# A nanobody against excinuclease ABC subunit C

The target is excinuclease ABC subunit C (UvrC), a DNA repair protein, from Rhizobiaceae; the sequence may cover only one domain. The site spans several helices, a short stretch of strand and loops that include the C-terminal tail.

Target sequence: MSGFVYMMSDKPRGVIYTGVTSDLQGRVWEHRNEVQKGFTSRYNAKLLVWFEQHPNIVLAIRREKSLKRYLRDWKIKLIEGLNPTWLDLYDRIYEIENIYSPHPSSPQWSDYN

Starting nanobody: QVQLQESGGGLVQPGGSLRLSCAASGFTMSYHRMYWVRQAPEKGLEWVSVINWDGTLKYYADSVKGRFTVSRDNAKNTLYLQMNSLKPEDAAQYYCAKVQVTDDGEIRYVRGQGTQVTVSS

The predicted pose of the binder on its target:
């Protein structure tokens, strides 16, 4: 079962929330719709600005713990390396997830330039 | 400005070996997953390998597993692909790449010019 480490924000170079989940689309939907109160609802951090797929949740948790110790500038560089303008990636989760997948037999290995 | 430059391609016999290099400039490689992809004539891009930011996780396409090894030297901002036991079907233009979301929301590989690998008896 795949695990995901992800970052939410309210605006470019705004607040940064780091989380981990086995269900990225569902968890981000919950953040966007404020299903449970917490950091992202308090700071209006509803944009999915970065994520990373791992083969299992244990590896994702280890990565999340490491990322929570990053300096803010390092997190910004990590985000901007993937997503320079901090666009909301929510509607692109499947497409990005497939690019990160360790199982590239999926038909979505199309001509990206 | 992000730039990637592949090198190390050439002509080898079946069963031979090559080591490809990818020099990165304009970004810090250690923050990114890096990819090797390849393209044979009149075919689309085929994923070959991926390596995470610190090199602790490496994955390979089934067609190359056990024969190719990806590695990185983050201090030199350089990515490598060791190719052993080469087969005619491995002949292709090889690119190193990273993924980026464009200003208008498109997802693409940022890649170099590639390096040609030719396998012939």
């Amino acid at each position: 079962m795949s695990g995901f480490v992800y970052m939410m924000s309210d605006k470019p170079r705004g607040v940064i929330y780091t989380g981990v989940t086995s269900d990225l689309q569902g968890r981000v939907w919950e953040h966007r719709n404020e299903v449970q109160k917490g950091f992202t609802s308090r700071y209006n951090a509803k944009l999915l600005v970065w994520f990373e797929q791992h083969p299992n949740i244990v590896l994702a948790i280890r990565r999340e713990k490491s990322l929570k110790r990053y300096l803010r500038d390092w997190k910004i560089k990590l985000i901007e390396g993937l997503n320079p303008t901090w666009l909301d990636l929510y509607d692109r989760i499947y497409e990005i997830e497939n690019i990160y997948s360790p199982h590239p037999s999926s038909p979505q290995w199309s001509d990206y330039n | 400005q992000v730039q990637l430059q592949e090198s190390g391609g050439g002509l080898v016999q079946p069963g031979g070996s090559l080591r490809l290099s990818c020099a990165a400039s304009g970004f810090t490689m250690s923050y990114h997953r890096m990819y090797w992809v390849r393209q044979a004539p009149e075919k689309g891009l085929e994923w070959v390998s991926v390596i995470n930011w610190d090199g602790t996780l490496k994955y390979y396409a089934d067609s190359v597993k056990g024969r190719f090894t990806v590695s990185r030297d983050n201090a030199k901002n350089t990515l490598y692909l060791q190719m052993n036991s080469l087969k005619p079907e491995d002949a292709a233009q090889y690119y190193c790449a990273k993924v980026q979301v464009t200003d208008d929301g498109e997802i693409r590989y940022v890649r170099g010019q590639g390096t040609q690998v030719t396998v012939s008896s």

All structures and binding outcomes here are computed estimates, and none has been measured. Each trial makes substitutions in the baseline, the best design so far. Numbering is sequential along each chain, without an antibody scheme, and residues are the nanobody's unless marked as the target's.

## Around the three binding loops

Problem 1. Y31 in CDR1 rests against target K77, and I107 in CDR3 against target R92, E95, I96 and I99. Is Y31F/I107T expected to enhance or reduce affinity?

Solution. It is expected to reduce it greatly, so the baseline stays. No reliable pose emerges, but the smaller, more polar threonine may cover isoleucine's patch poorly.

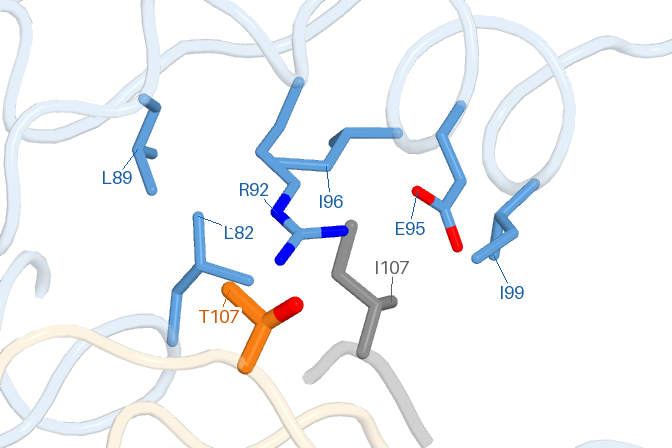
I107T is overlaid on the baseline pose near target R92, E95, I96 and I99, with the old side chain gray, the new orange and target residues blue. The close-ups each come from a single predicted structure, whose polar contacts are dashed; the description keeps to bonds found in a majority of the models.

Problem 2. Y35 in CDR1 meets target W109, while R108 in CDR3 grazes target Y112. Label Y35N/R108N as a predicted gain, loss or neutral change in binding.

Solution. A predicted loss, which is discarded. The pose is uncertain, though losing an aromatic partner for tryptophan is a plausible cost.

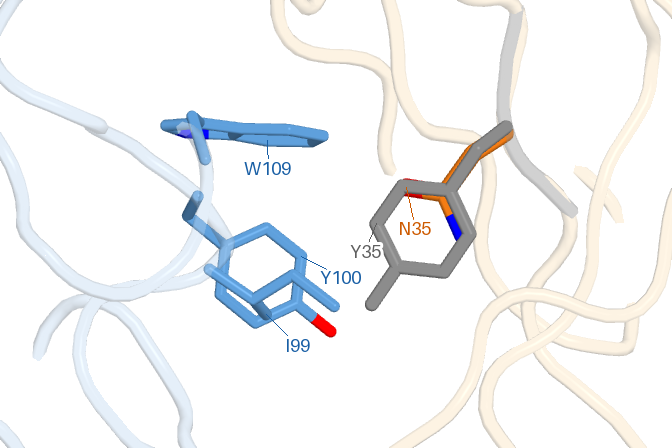
Y35N appears beside target I99, Y100 and W109.

Problem 3. Y31 contacts target K77, and V99 in CDR3 contacts target I99. L57 in CDR2 skims target H54, P55 and L59, as R108 does target Y112. Does Y31D/L57I/V99S/R108E weaken predicted binding?

Solution. Yes, sharply, and the baseline stands. With four substitutions and no dependable pose, the cause is unclear.

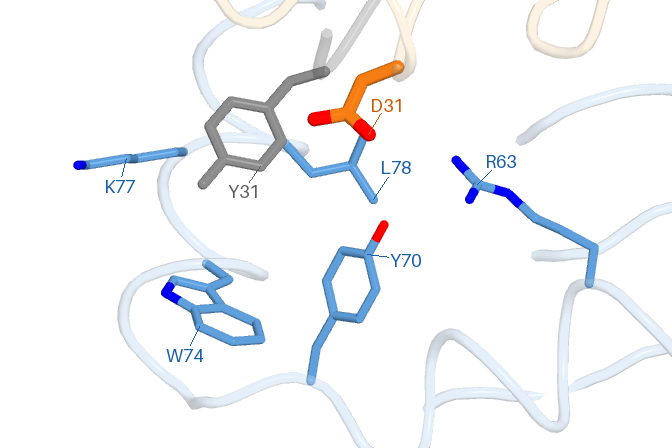
Y31D is shown with target R63, W74, K77 and L78.

Problem 4. W53 in CDR2 lies against target E52 and R63, while T102 in CDR3 brushes target T85 and L87. Does W53Y/T102I give better predicted affinity than the baseline?

Solution. No, about equal, so it is not kept. Y53 retains contact with target R63, I102 grazes target L87, and D104 gains a backbone hydrogen bond to target R92. A smaller aromatic ring seems sufficient at 53.

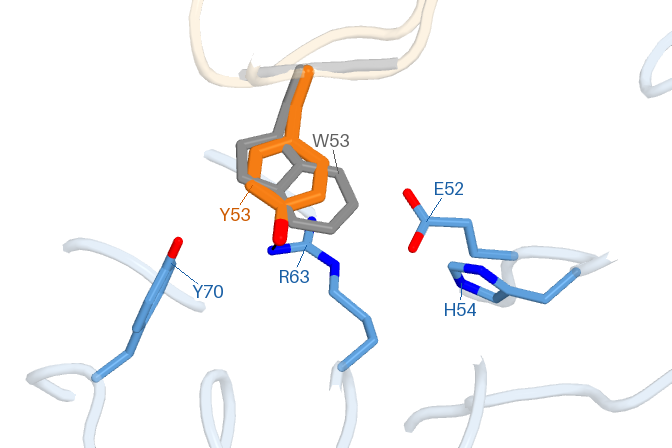
W53Y appears among target E52, H54, R63 and Y70.

Problem 5. In CDR3, R108 skims target Y112, and Y109 sits against target W109 and Y112. Is R108I/Y109A expected to enhance or reduce affinity?

Solution. A large reduction is expected, and the baseline holds. No pose is trustworthy; alanine may sacrifice packing against the tail, but neither substitution is tested alone.

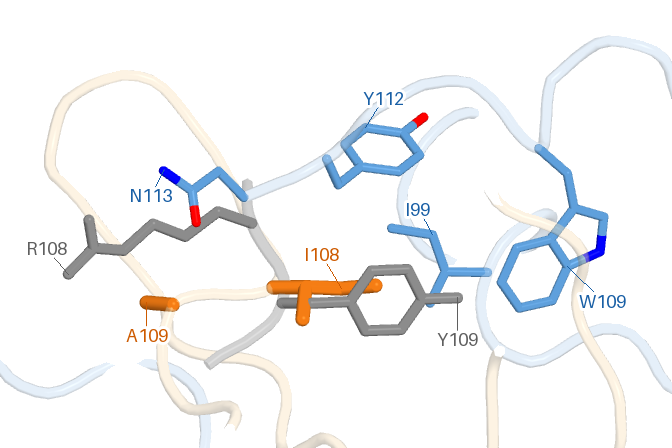
R108I/Y109A is overlaid on the baseline pose near target W109 and Y112.

Problem 6. Y31 leans on target K77, and R108 lightly touches target Y112. Label Y31D/R108E as gain, loss or neutral for predicted binding.

Solution. Loss, so it is dropped, with no reliable contacts to explain it. The decline is milder than in trial 3, suggesting that L57I, V99S or both add harm there.

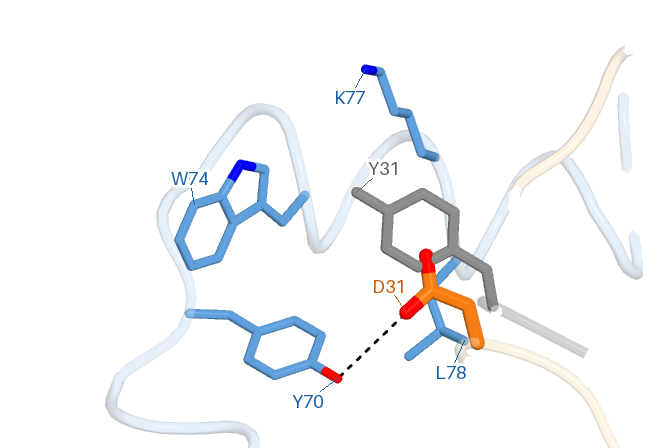
Y31D is drawn with target Y70, W74, K77 and L78.

Problem 7. Y31 meets target K77, while T102 just reaches target T85 and L87. Does Y31N/T102V weaken predicted binding?

Solution. Yes, and the baseline remains. Losing the ring at 31 could matter, but the pose is unresolved and T102V may contribute.

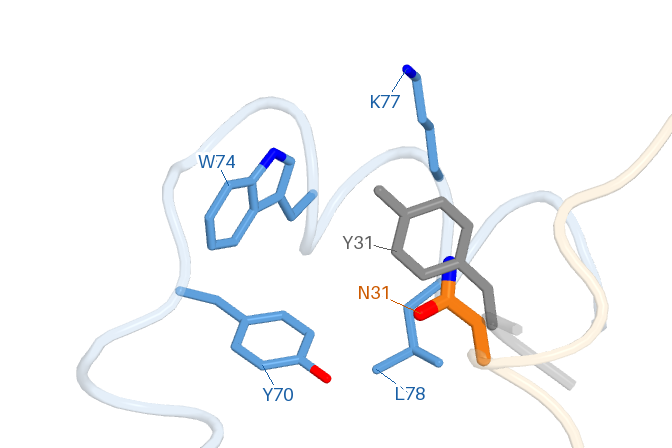
Y31N appears near target W74, K77 and L78.

Problem 8. Y59 in CDR2 rests on target P55 and P102, and R108 grazes target Y112. Does Y59R/R108P give better predicted affinity than the baseline?

Solution. No, far poorer, and it is set aside. The pose is uncertain. Proline might distort CDR3, or arginine might suit the target's prolines less than a flat ring does.

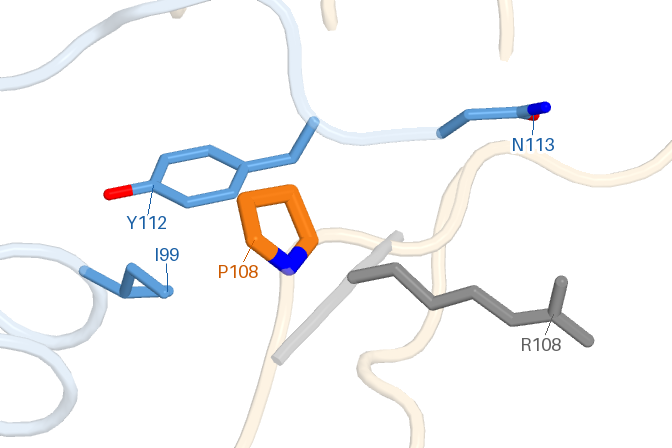
R108P is overlaid on the baseline pose near target I99, Y112 and N113.

## CDR1 and the facing helix

Problem 9. Y31 contacts target K77, and its neighbour H32 contacts target G81. Is Y31F/H32N expected to enhance or reduce affinity?

Solution. It is expected to enhance it, and becomes the baseline. F31 nestles against target W74, K77 and L78, while N32 still meets target G81. Broader nonpolar packing probably helps, though either substitution could bring it about.

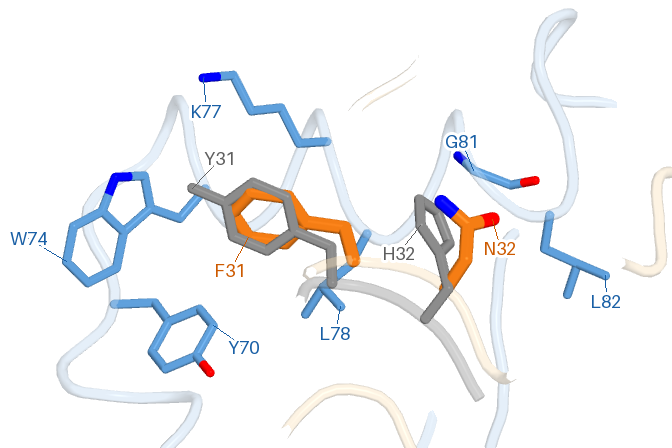
Y31F/H32N is shown with target W74, K77, L78 and G81.

Problem 10. M29 in CDR1 has no consistent target contact, while F31 meets target W74, K77 and L78. Label M29L/F31D as gain, loss or neutral for predicted binding.

Solution. Neutral, leaving the baseline unchanged. D31 forms a salt bridge and backbone hydrogen bond with target R63, hydrogen-bonds to target Y70, and lies against target Y70 and L78. These polar contacts may offset the missing ring.

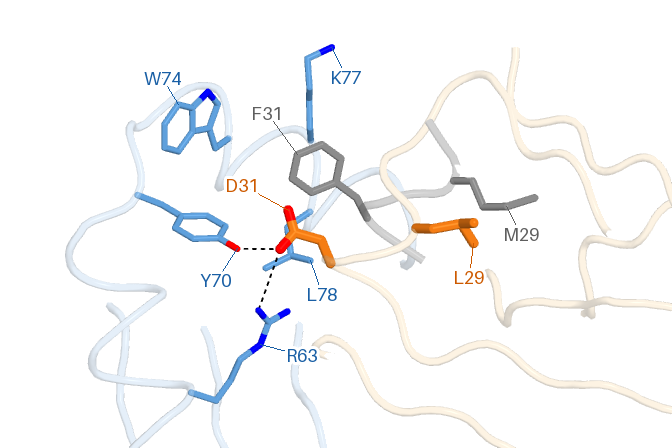
M29L/F31D is drawn with target R63, Y70 and L78.

Problem 11. F31 sits against target W74, K77 and L78, and V99 lies near target I99. Does F31D/V99S weaken predicted binding?

Solution. Yes, greatly, so the baseline stays. No dependable pose emerges. Since D31 is tolerated alongside M29L, suspicion falls on V99S, which removes a nonpolar side chain here and in trial 3.

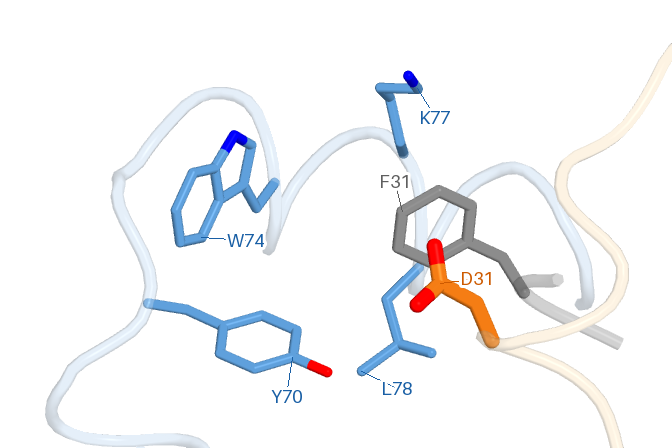
F31D appears beside target Y70, W74, K77 and L78.

Problem 12. F31 contacts target W74, K77 and L78, while Y59 now only brushes target P55. Does F31Y/Y59F give better predicted affinity than the baseline?

Solution. No, about equal, and it is not adopted. Y31 keeps all three partners, and F59 meets target P102 and H103. Either ring seems acceptable at 31, hinting that H32N matters in trial 9.

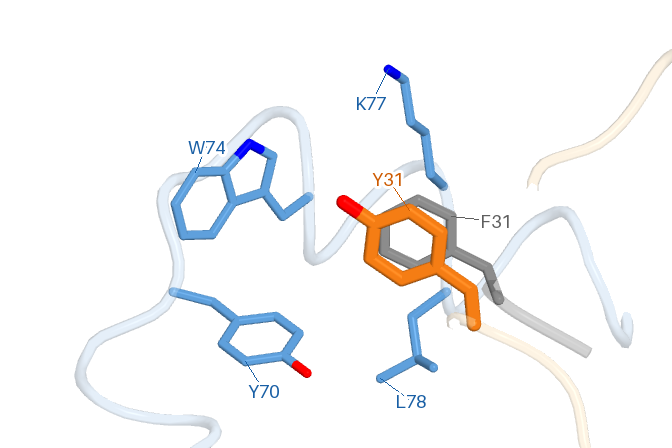
F31Y is shown with target W74, K77 and L78.

## CDR2, CDR3 and the target's strand and tail

Problem 13. L57 grazes target H54, and Q100 in CDR3 rests on target P84. Is L57Y/Q100I expected to enhance or reduce affinity?

Solution. Enhancement is expected, and both substitutions join the baseline. Y57 hydrogen-bonds to target H54 and covers target H54, P55 and L59, while I100 spans target P84 and Y112. Fuller packing at either position could explain the gain.

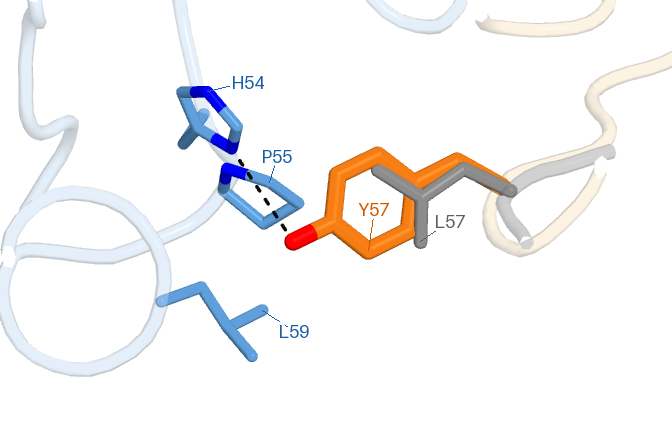
L57Y appears with target H54, P55 and L59.

Problem 14. I100 contacts target P84 and Y112. Only light contacts link Y59 to target P55 and P102, E106 in CDR3 to target R92, and R108 to target S110. Label Y59F/I100V/E106D/R108K as gain, loss or neutral for predicted binding.

Solution. Neutral, and the baseline holds. F59 settles on target P102, V100 loses isoleucine's packing, and D106 and K108 are peripheral. These conservative changes may balance out.

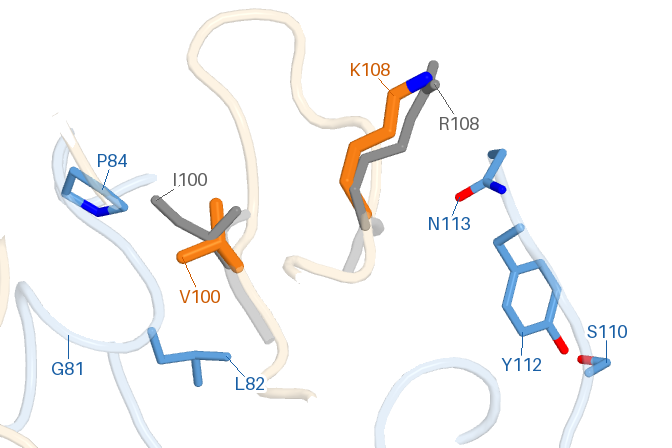
I100V/R108K is drawn with target P84, S110, Y112 and N113.

Problem 15. R33 in CDR1 leans on target Y100, while V99 skims target G81, L82 and I99. Does R33K/V99L weaken predicted binding?

Solution. No, it looks unaffected, and the baseline stays. K33 forms a salt bridge with target E97 and a hydrogen bond to the backbone of target I96, while Y35 loses contact with target I99. L99 makes only glancing contacts but, unlike serine, stays nonpolar, which may explain its tolerance.

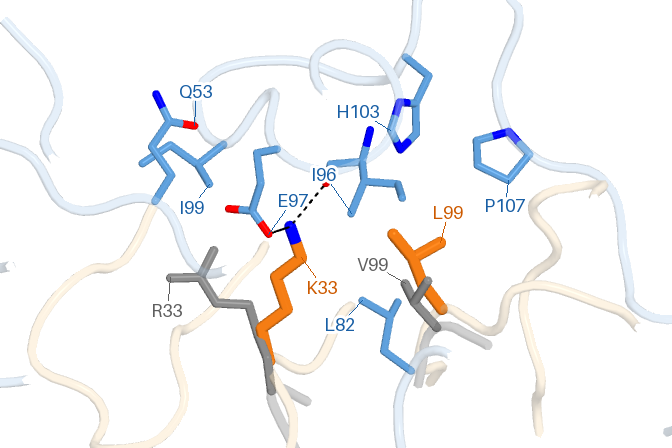
R33K/V99L is shown with target L82, I96, E97 and I99.

Problem 16. In CDR2, N52 and T56 lack consistent target contacts, and W53 meets target E52 and R63. Y109 rests on target W109. Does N52T/W53F/T56E/Y109S give better predicted affinity than the baseline?

Solution. Yes, far better, making this the baseline. The pose shifts: T52 meets target R63, E56 grazes it, and F53 fits against target R63, L67, Y70 and L78.

S109 forms backbone-to-backbone hydrogen bonds with target S110 and Y112, touches target W109, and hydrogen-bonds to target Y100, which Y35 and V37 now also contact. A small polar residue may let the tail draw closer, with a hydroxyl that alanine lacks in trial 5. Still, no single substitution can be credited.

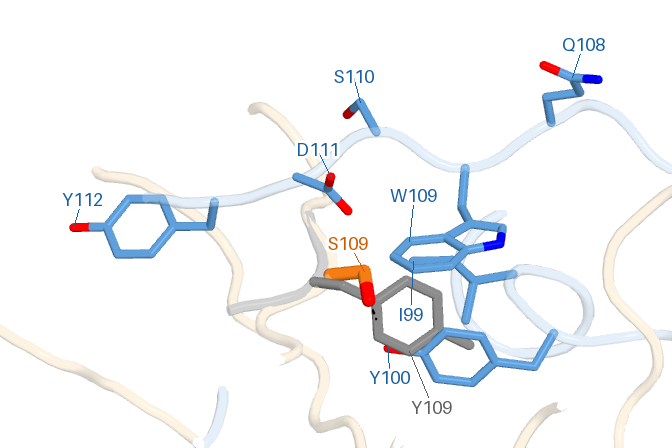
Y109S appears among target Y100, W109, S110 and Y112.

Problem 17. In CDR3, D104 has no lasting target contact, and E106 brushes target R92. Is D104S/E106S expected to enhance or reduce affinity?

Solution. Neither is expected, so the baseline remains. S104 grazes target L87 and R92, S106 has no steady partner, and some packing on target W109 and Y112 is lost elsewhere. The two charges appear dispensable.

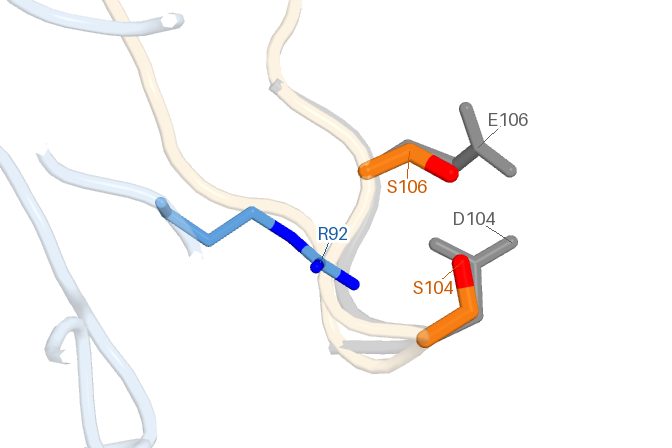
D104S/E106S is shown with target R92.

## The whole interface

The best design comes from trial 16 and is predicted to bind far better than the start. It carries Y31F/H32N/N52T/W53F/T56E/L57Y/Q100I/Y109S.

Final nanobody: QVQLQESGGGLVQPGGSLRLSCAASGFTMSFNRMYWVRQAPEKGLEWVSVITFDGEYKYYADSVKGRFTVSRDNAKNTLYLQMNSLKPEDAAQYYCAKVIVTDDGEIRSVRGQGTQVTVSS

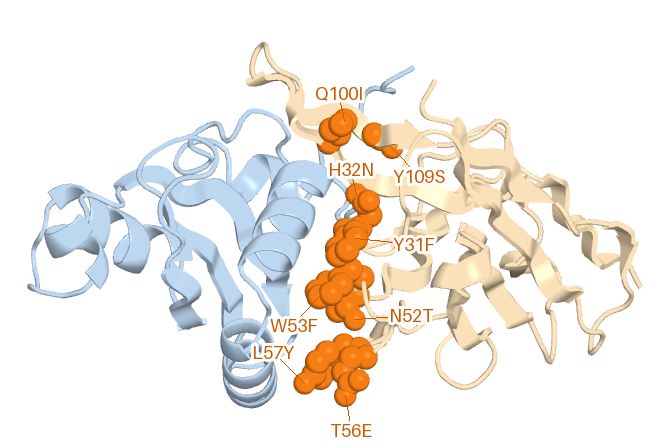
The final complex shows the target in pale blue and the nanobody in pale orange, with side chains that differ from the start as orange spheres.

The predictions favor aromatic side chains along the target's helices and strand: F31 against target W74, K77 and L78, F53 against target R63, L67 and Y70, and Y57 and Y59 around target H54. Beside these, N32 meets target G81 and D54 pairs with target R63. Position 31 can also accept tyrosine, or aspartate when it reaches target R63 and Y70.

In CDR3, they favor nonpolar residues at 99 to 101 and 107, covering target L82, P84, L89, I96 and I99. In the final pose, the small, polar S109 pairs with the tail's backbone, while Y35, V37 and W47 surround target Y100.

They disfavor variants carrying polar replacements at 35, 99 or 107, as well as Y31D/R108E, Y31N/T102V, Y59R/R108P and R108I/Y109A. Because every substitution is tested with others, these cautions are firmer for the combinations than for any one position.